# Shaping a nanobody around an arginine of FliL

An arginine on a helix is the most distinctive residue of this site on the flagellar protein FliL from Nitrospirota. It sits among other basic side chains, with an acidic stretch of helix on one side and a few exposed hydrophobic residues nearby. The binder is a 121-residue nanobody.

Target sequence, possibly a single domain of FliL: MKIFFKRTGGLAAISLSVTLDTDALPAEDSRRLQNLINAVSFFNQPDSLRSAKPGADLFHYEIKAEVEGRIKTIEIDESVVPDIFRPLLDHLIELARVKKK

Starting nanobody: EVQLVESGGGLVQAGGFLRLSCELRGSTVSDYFTAWFRQAPGKEREFVAGMNSKGKTREFVKGRFTISRDNAKSTVYLQMSSLKPEDTAIYFCARDDLDDGGPSRYDYDYWGRGTQVTVSS

In silico complex, binder last:
């Protein structure tokens, strides 16, 4: 499974991103990411969850997953992040911050 | 060594006011994003307000809570007004060294131990 995550916007307009290949991760980390993707039913979600409110100071999230030839990108505005997505987003943020350091 | 020390919590009646302080010992406040989070019993820690190095703010309890700072004292404040029983929580100060600042607790590198705020009806 290949995952791309990007967060843009916020007060500083700084891009935070990570690219992951679960085949290159320890088995425990790979299993955790797979569980988080499954928990949101990623491939059954809308492609875009947009707020009606403009907000250059709000985060915007992009998640792209590729599993066995299936590719899907989901974009989510911070103000409309569903609760079910928060564990996945938090983990991707954690991973992206480790690589940026 | 960086330490974040919160103070100013306590018991207050609904409709009341409190000002929380977070002293950043061993550090400046003007170079980083500093934020307040809160955690009510049985709930996840949630973002309340934050301020970046340029003094820009992000406040989730709009109209009631205001973040400010005093660079000379290395201190960040949370001015709380029109307090409600649902504001009862432990309030934590946190610092994000990347100055990127967001609602995820995973954006933050240093945390204080927290100060209790209790709002009685």
């Amino acid at each position: 499974m290949k995952i791309f995550f990007k967060r843009t916007g916020g007060l500083a307009a700084i891009s935070l991103s990570v690219t992951l290949d679960t085949d290159a991760l320890p088995a425990e980390d790979s299993r955790r990411l797979q569980n988080l993707i499954n928990a949101v039913s990623f491939f059954n979600q809308p492609d875009s969850l947009r707020s009606a409110k403009p907000g250059a100071d709000l985060f915007h999230y992009e998640i792209k997953a590729e599993v066995e030839g299936r590719i899907k990108t989901i974009e989510i505005d911070e103000s409309v992040v569903p609760d079910i997505f928060r564990p996945l987003l938090d983990h991707l943020i954690e991973l992206a911050r480790v690589k940026k350091k | 060594e960086v330490q974040l020390v919160e103070s100013g919590g306590g018991l207050v009646q609904a409709g009341g006011f409190l000002r929380l302080s977070c002293e950043l010992r061993g550090s400046t406040v003007s170079d980083y994003f500093t934020a307040w989070f809160r955690q009510a019993p049985g709930k996840e820690r949630e973002f309340v307000a934050g301020m970046n190095s340029k003094g820009k703010t992000r406040e989730f309890v709009k109209g009631r809570f205001t973040i400010s700072r005093d660079n000379a004292k290395s201190t960040v404040y949370l001015q709380m007004s029109s307090l409600k029983p649902e504001d009862t929580a432990i309030y934590f100060c946190a610092r994000d060294d990347l100055d990127d600042g967001g609602p995820s607790r995973y954006d933050y590198d240093y945390w204080g131990r927290g100060t209790q705020v209790t709002v009685s009806s």

Residues are numbered sequentially along each chain, not by an antibody scheme. All structures and effects described here come from computation, and none from experiment.

That arginine is the target's Arg97, and the starting nanobody pairs it with Asp96, Asp107 and Asp109 of CDR3. The same loop reaches the target's Arg7, Phe59, Asp90 and Glu94, while CDR1 and CDR2 meet the target's Leu11. In each round, a script makes changes to the parent sequence, meaning the best design so far, and the variant is compared with that parent.

## 1. What does K56R do in CDR2?

Prediction: The change is tolerated, with about the same result as the parent.

The binder's Lys56 rests against the target's Leu11. Arginine keeps that contact, hydrogen-bonds to the Leu11 backbone and forms a salt bridge with the target's Asp57. The added polar contacts bring no clear gain, perhaps because they compete with water. The parent sequence stays.

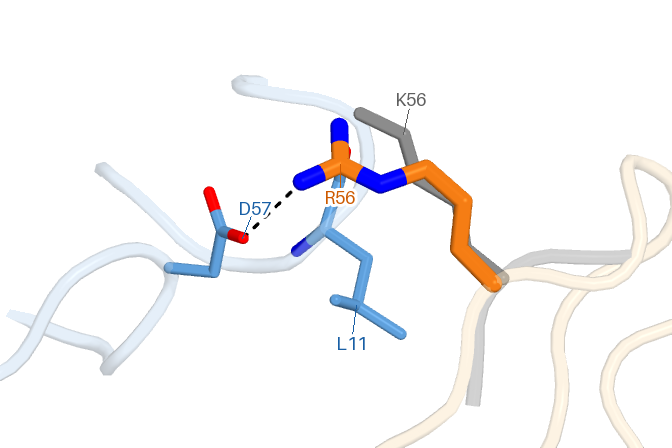
K56R beside the target's Leu11 and Asp57, with the old side chain in gray, the new one in orange and target residues in blue. Each close-up shows one of several predicted models, with close polar atoms joined by dashes; the text follows the consensus of the predictions, so the two can differ.

## 2. How do R58L, L98W and P103H fare together?

Prediction: The combination is damaging and is dropped.

In the parent, CDR2's Arg58 only grazes the target. In CDR3, Leu98 lies against the target's Arg97 and Lys100, and Pro103 against its Phe59 and Glu78. The variant has no reliable modelled pose. Larger rings may crowd these spots, but no single change can be blamed.

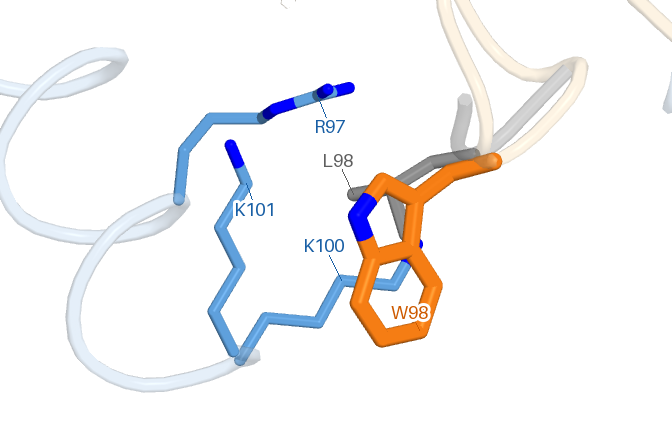
L98W with the target's Arg97, Lys100 and Lys101.

## 3. What happens with F33I in CDR1?

Prediction: This change is expected to weaken binding.

The binder's Phe33 makes a hydrophobic contact with the target's Leu11. Isoleucine is also hydrophobic, yet the complex can no longer be modelled with confidence. A shorter, branched side chain may fail to replace the ring's broad surface, so Phe33 stays.

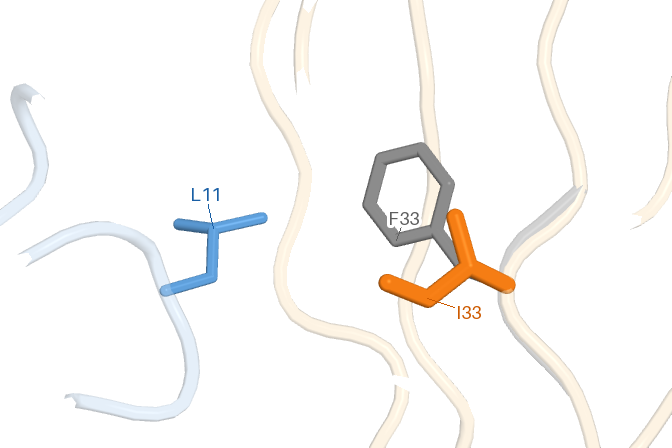
F33I near the target's Leu11, with the variant laid onto the parent's pose.

## 4. What is the effect of S104R and Y106H in CDR3?

Prediction: The pair is advantageous and becomes the parent sequence.

The binder's Ser104 hydrogen-bonds to the target's Asp90. Arginine makes this a salt bridge, though it also presses against the target's like-charged Arg86. The binder's Tyr106 lies on Asp90 and Glu94 and has a backbone hydrogen bond to Arg97, whereas histidine sits on Asp90 and hydrogen-bonds to it.

Elsewhere, the binder's Arg58 settles against the target's Phe59, and its Asp107 loses the salt bridge to Arg97. Hydrogen-bond donors plausibly suit this acidic stretch of helix, but the credit cannot be divided between the changes.

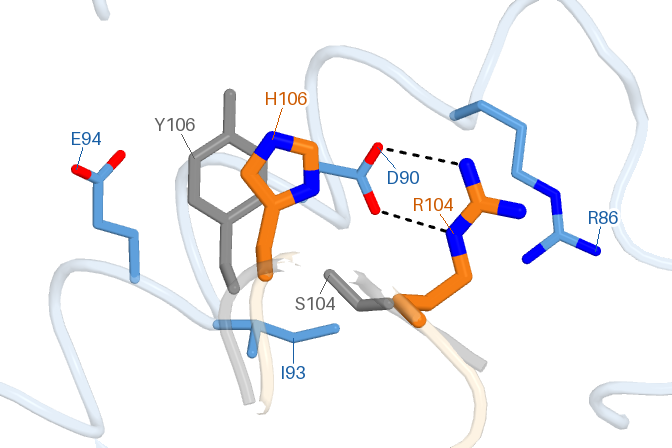
S104R and Y106H with the target's Arg86, Asp90, Ile93 and Glu94.

## 5. Where do K56N, L98D and R104S lead?

Prediction: The effect is negative, so the parent is retained.

The binder's position 56 hardly meets the target's Leu11 with either side chain. Asp98 replaces leucine's packing with salt bridges to the target's Arg97 and Lys100. Ser104 hydrogen-bonds to the target's Asp90 and touches Ile93. The binder's His106 loses its hydrogen bond to Asp90 but gains contact with Glu94.

The new salt bridges look attractive, yet they may not repay the loss of nonpolar contact. With the changes bundled, that remains a guess.

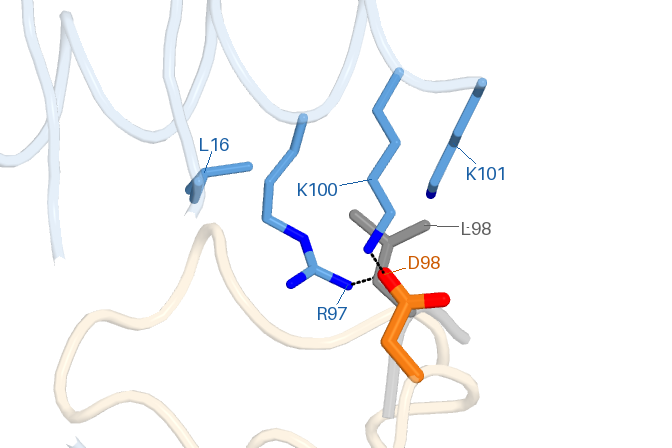
L98D among the target's Leu16, Arg97, Lys100 and Lys101.

## 6. What does D100A do in CDR3?

Prediction: Alanine is tolerated, with no clear gain or loss.

The binder's Asp100 forms a salt bridge with the target's Arg7 and touches Ile14. Alanine only brushes them, and the binder's His106 loses its hydrogen bond to Asp90. The salt bridge therefore seems to contribute little overall. The parent sequence is unchanged.

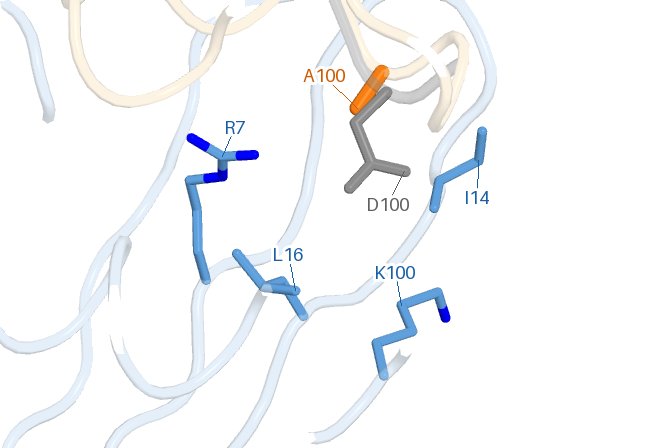
D100A with the target's Arg7, Ile14, Leu16 and Lys100.

## 7. How does L98I compare with the parent?

Prediction: The swap is computed to be unfavorable and is not kept.

Like leucine, the binder's Ile98 lies against the target's Arg97 and Lys100, and it also reaches Lys101. These contacts do not explain the decline. Branching closer to the backbone may suit the loop less well.

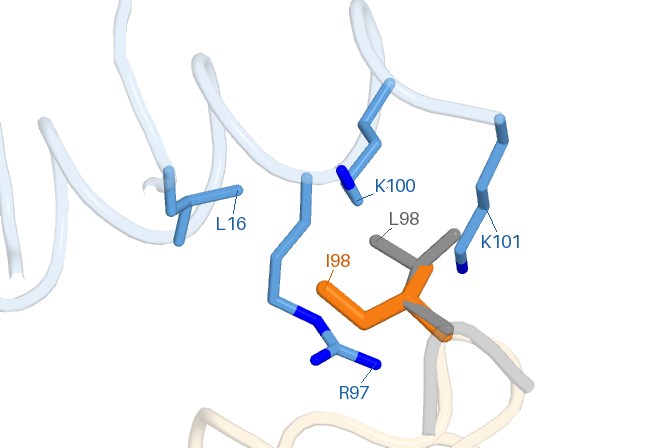
L98I with the target's Leu16, Arg97, Lys100 and Lys101.

## 8. What follows from D100T?

Prediction: Threonine is expected to strengthen binding, and it enters the parent sequence.

The binder gives up its salt bridge to the target's Arg7 and its contact with Ile14, making a hydrogen bond to Arg7 instead. Its His106 also comes to rest on the target's Glu94. Threonine may keep a useful polar link, which alanine lacks, without adding charge to an already acidic loop.

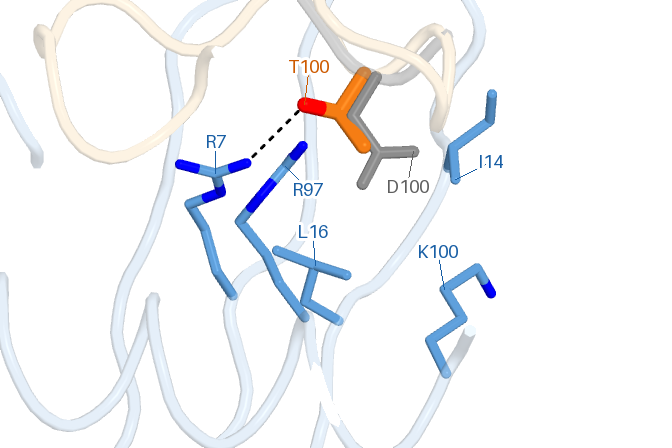
D100T with the target's Arg7, Ile14, Leu16, Arg97 and Lys100.

## 9. What do T57S, R58Y and L98S do as a set?

Prediction: They are severely damaging and are discarded.

The binder's Thr57 makes only glancing contact with the target's Leu11. Its Arg58 touches Leu11 and Asp57 and hydrogen-bonds to the Asp57 backbone, while its Leu98 now spans the target's Arg97, Lys100 and Lys101. No dependable pose emerges for the variant. Disturbing CDR2 and CDR3 together leaves the cause unresolved.

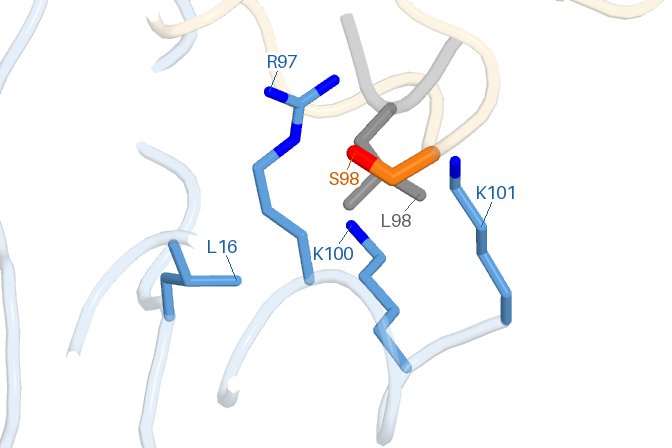
L98S with the target's Leu16, Arg97, Lys100 and Lys101.

## 10. How does the site respond to L98F?

Prediction: The effect is strongly negative, and Leu98 remains.

The binder's leucine fits against the target's Arg97, Lys100 and Lys101, whose long side chains offer nonpolar surface below their charged tips. With phenylalanine, the pose becomes uncertain. Together with the isoleucine result, this suggests that shape matters here and hydrophobicity alone is not enough.

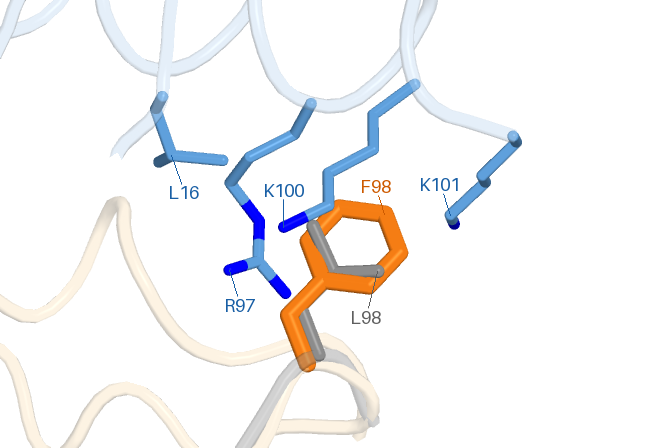
L98F with the target's Leu16, Arg97, Lys100 and Lys101.

## 11. What comes of G101Q, P103L and D109N in CDR3?

Prediction: The set is computed to be highly unfavorable and is left behind.

The binder's Gly101 skims the target's Phe59, Pro103 rests on that ring, and Asp109 forms salt bridges with the target's Arg97 and Lys101. The variant cannot be placed reliably. Replacing glycine and proline may reshape the loop, and asparagine removes a charge, so several causes are possible.

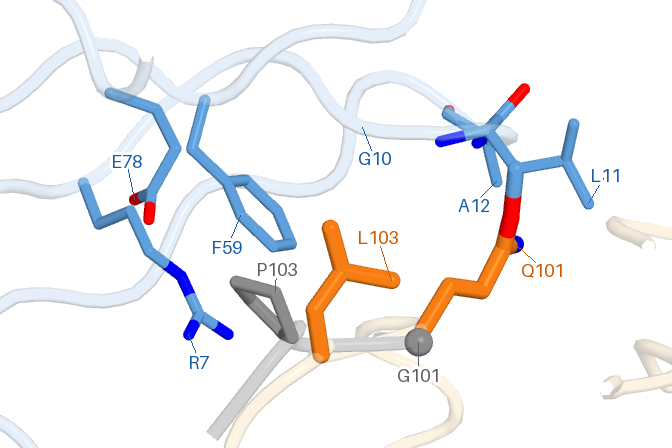
G101Q and P103L with target residues including Arg7, Leu11, Phe59 and Glu78.

## 12. What does T100G do?

Prediction: Glycine is expected to weaken binding, so threonine stays.

The binder loses its hydrogen bond to the target's Arg7, leaving only faint contact with Ile14 and Phe59. This supports a role for threonine's hydroxyl, although added loop flexibility could also contribute.

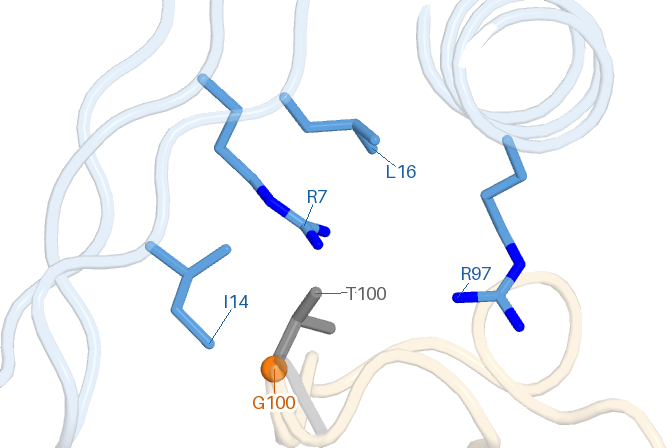
T100G with the target's Arg7, Ile14, Leu16 and Arg97.

## 13. What is the effect of D96Y in CDR3?

Prediction: Tyrosine is very damaging and is rejected.

The binder's Asp96 forms a salt bridge with the target's Arg97. Tyrosine removes the charge and adds a bulky ring, and no trustworthy pose results. Either lost attraction or crowding could be responsible.

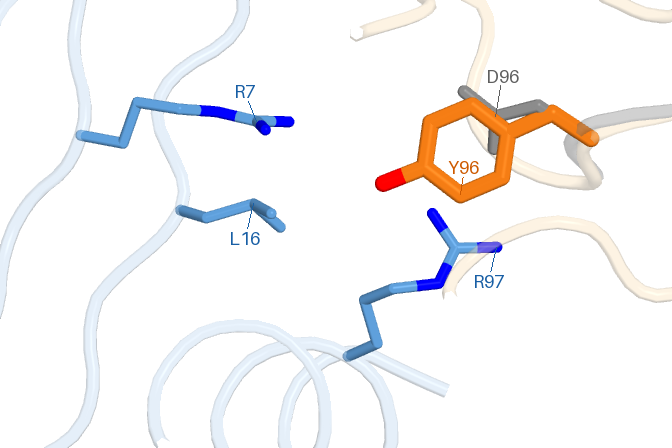
D96Y near the target's Arg7, Leu16 and Arg97, with the variant laid onto the parent's pose.

## 14. How do N52F, R104K and Y108R fare?

Prediction: Their joint effect is sharply negative, and the parent stands.

The binder's Asn52 sits at the fringe of the target's Leu11 and Ala12, Arg104 pairs with the target's Asp90, and Tyr108 grazes its Arg97. The variant's placement is uncertain. A new positive charge near Arg97 could be repulsive, but this round does not isolate it.

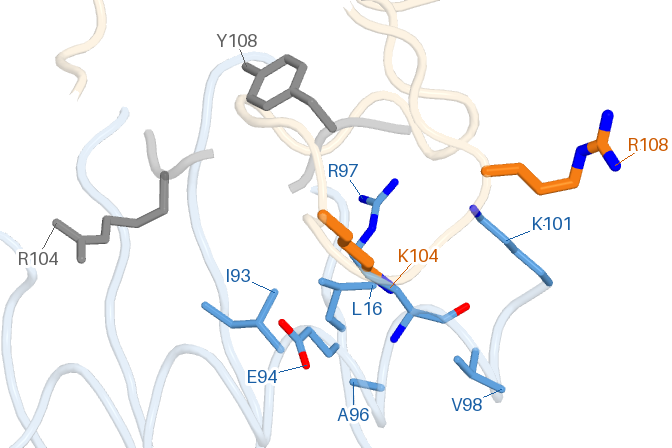
R104K and Y108R near target residues including Ile93, Glu94, Arg97 and Lys101, with the variant laid onto the parent's pose.

## 15. What happens with D109Q?

Prediction: The change is expected to weaken binding greatly and is not adopted.

The binder's Asp109 bridges the target's Arg97 and Lys101. Glutamine is longer and neutral, so it cannot form those salt bridges, and the model offers no convincing pose. Unlike the charge at the binder's position 100, this one appears important.

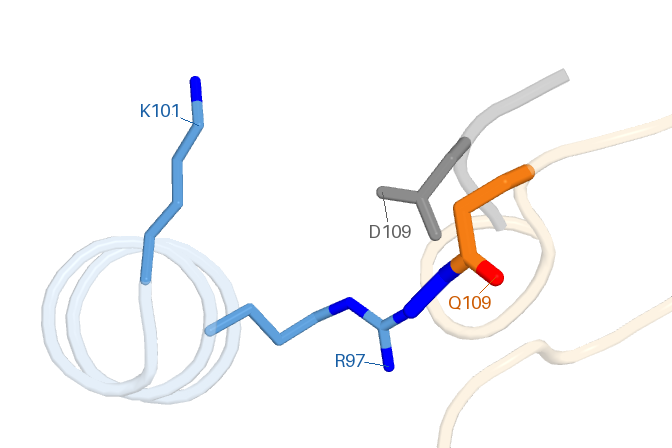
D109Q with the target's Arg97 and Lys101.

## 16. What do K56R, R104S and R105A do together?

Prediction: The combination is favorable and becomes the parent sequence.

The binder's Arg56 lies against the target's Leu11, which lysine scarcely reaches in the parent. Ser104 trades the salt bridge with the target's Asp90 for a hydrogen bond and removes the positive charge beside its Arg86. The binder's position 105 has no stable target contact before or after, and His106 gains a hydrogen bond to the target's Glu94.

Less positive charge in CDR3 may suit this largely basic site. Still, K56R alone is neutral in round 1 and R104S is part of a losing set in round 5, so no one change earns the credit.

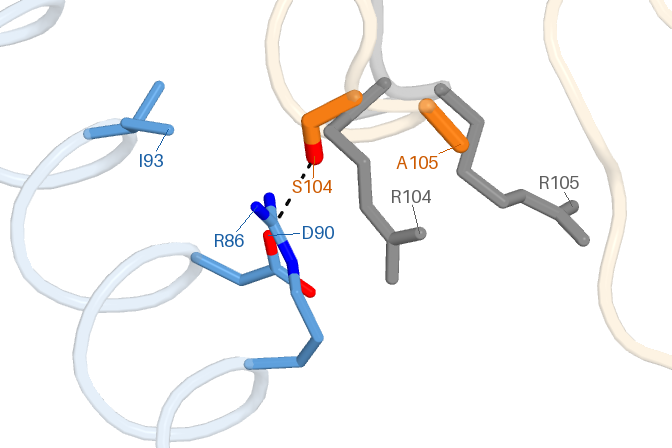
R104S and R105A with the target's Arg86, Asp90 and Ile93.

## 17. Where do D97N and D107Y lead in CDR3?

Prediction: The pair is heavily damaging and is set aside.

The binder's Asp97 is only marginally in touch with the target's Arg97. Its Asp107 forms salt bridges with the target's Arg7 and Arg97, plus a backbone hydrogen bond to Arg97. The variant has no well-defined pose. Losing Asp107 is the likelier cause, though neither change is tested alone.

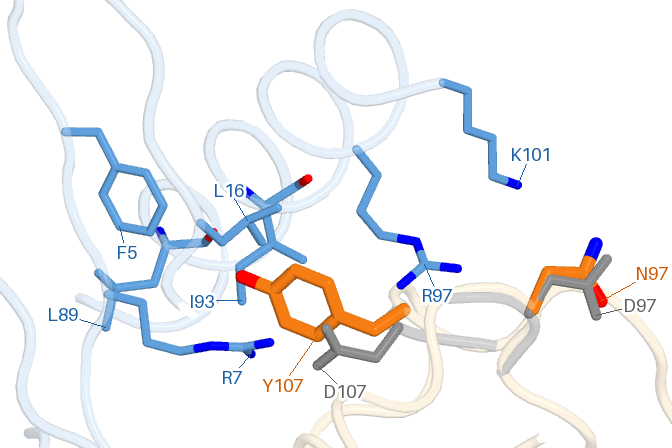
D97N and D107Y near target residues including Arg7, Arg97 and Lys101, with the variant laid onto the parent's pose.

## 18. What does D109Q do in the current parent sequence?

Prediction: It is computed to be strongly unfavorable, and Asp109 stays.

This time a pose is available. The binder's Gln109 hydrogen-bonds to the target's Arg97, but the salt bridges to Arg97 and Lys101 are gone, and the binder's Leu98 loses contact with Lys101. A neutral hydrogen bond seems a poor substitute for charge here.

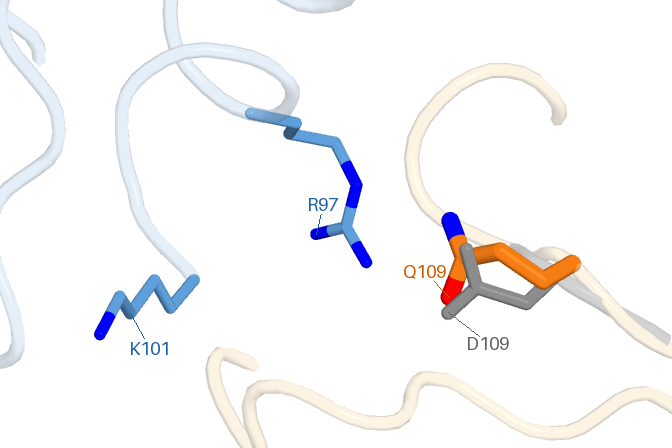
D109Q beside the target's Arg97 and Lys101.

## What this target wants from a binder

The best design comes from round 16. It carries K56R, D100T, R105A and Y106H, with position 104 back at its original serine. It is predicted to be far better than the start, and its interface is modelled with confidence.

Final nanobody: EVQLVESGGGLVQAGGFLRLSCELRGSTVSDYFTAWFRQAPGKEREFVAGMNSKGRTREFVKGRFTISRDNAKSTVYLQMSSLKPEDTAIYFCARDDLDTGGPSAHDYDYWGRGTQVTVSS

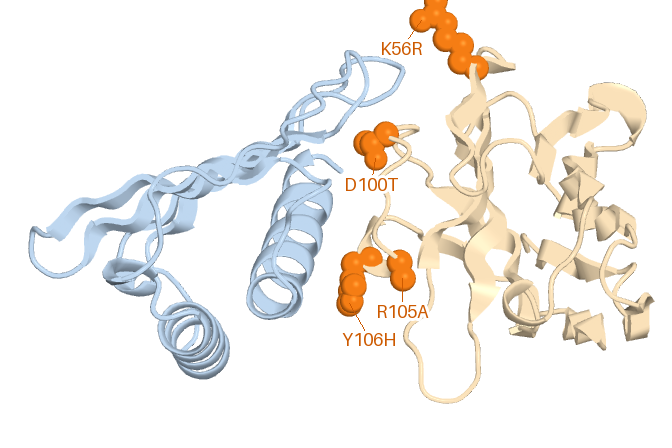
The final complex, with the target in pale blue, the binder in pale orange and side chains that differ from the start as orange spheres.

Above all, the predictions favor an acidic cradle for the target's Arg97, built from the binder's Asp96, Asp107 and Asp109 and extending to the target's Arg7 and Lys101. Beside it, they favor leucine at binder position 98 and threonine at 100, which hydrogen-bonds to Arg7.

Facing the target's Asp90 and Glu94, the favored design uses the hydrogen-bond donors Ser104 and His106. Its Arg56 meets the target's Leu11, while its Arg58 and Pro103 lie on Phe59. Support for these choices comes mainly from combined changes. In CDR1, phenylalanine is preferred to isoleucine at position 33.

The predictions argue against neutral replacements in the cradle, isoleucine or an aromatic ring at binder position 98, and glycine at 100. They also caution against choosing a change just for an added salt bridge, which does not reliably improve a design at this site.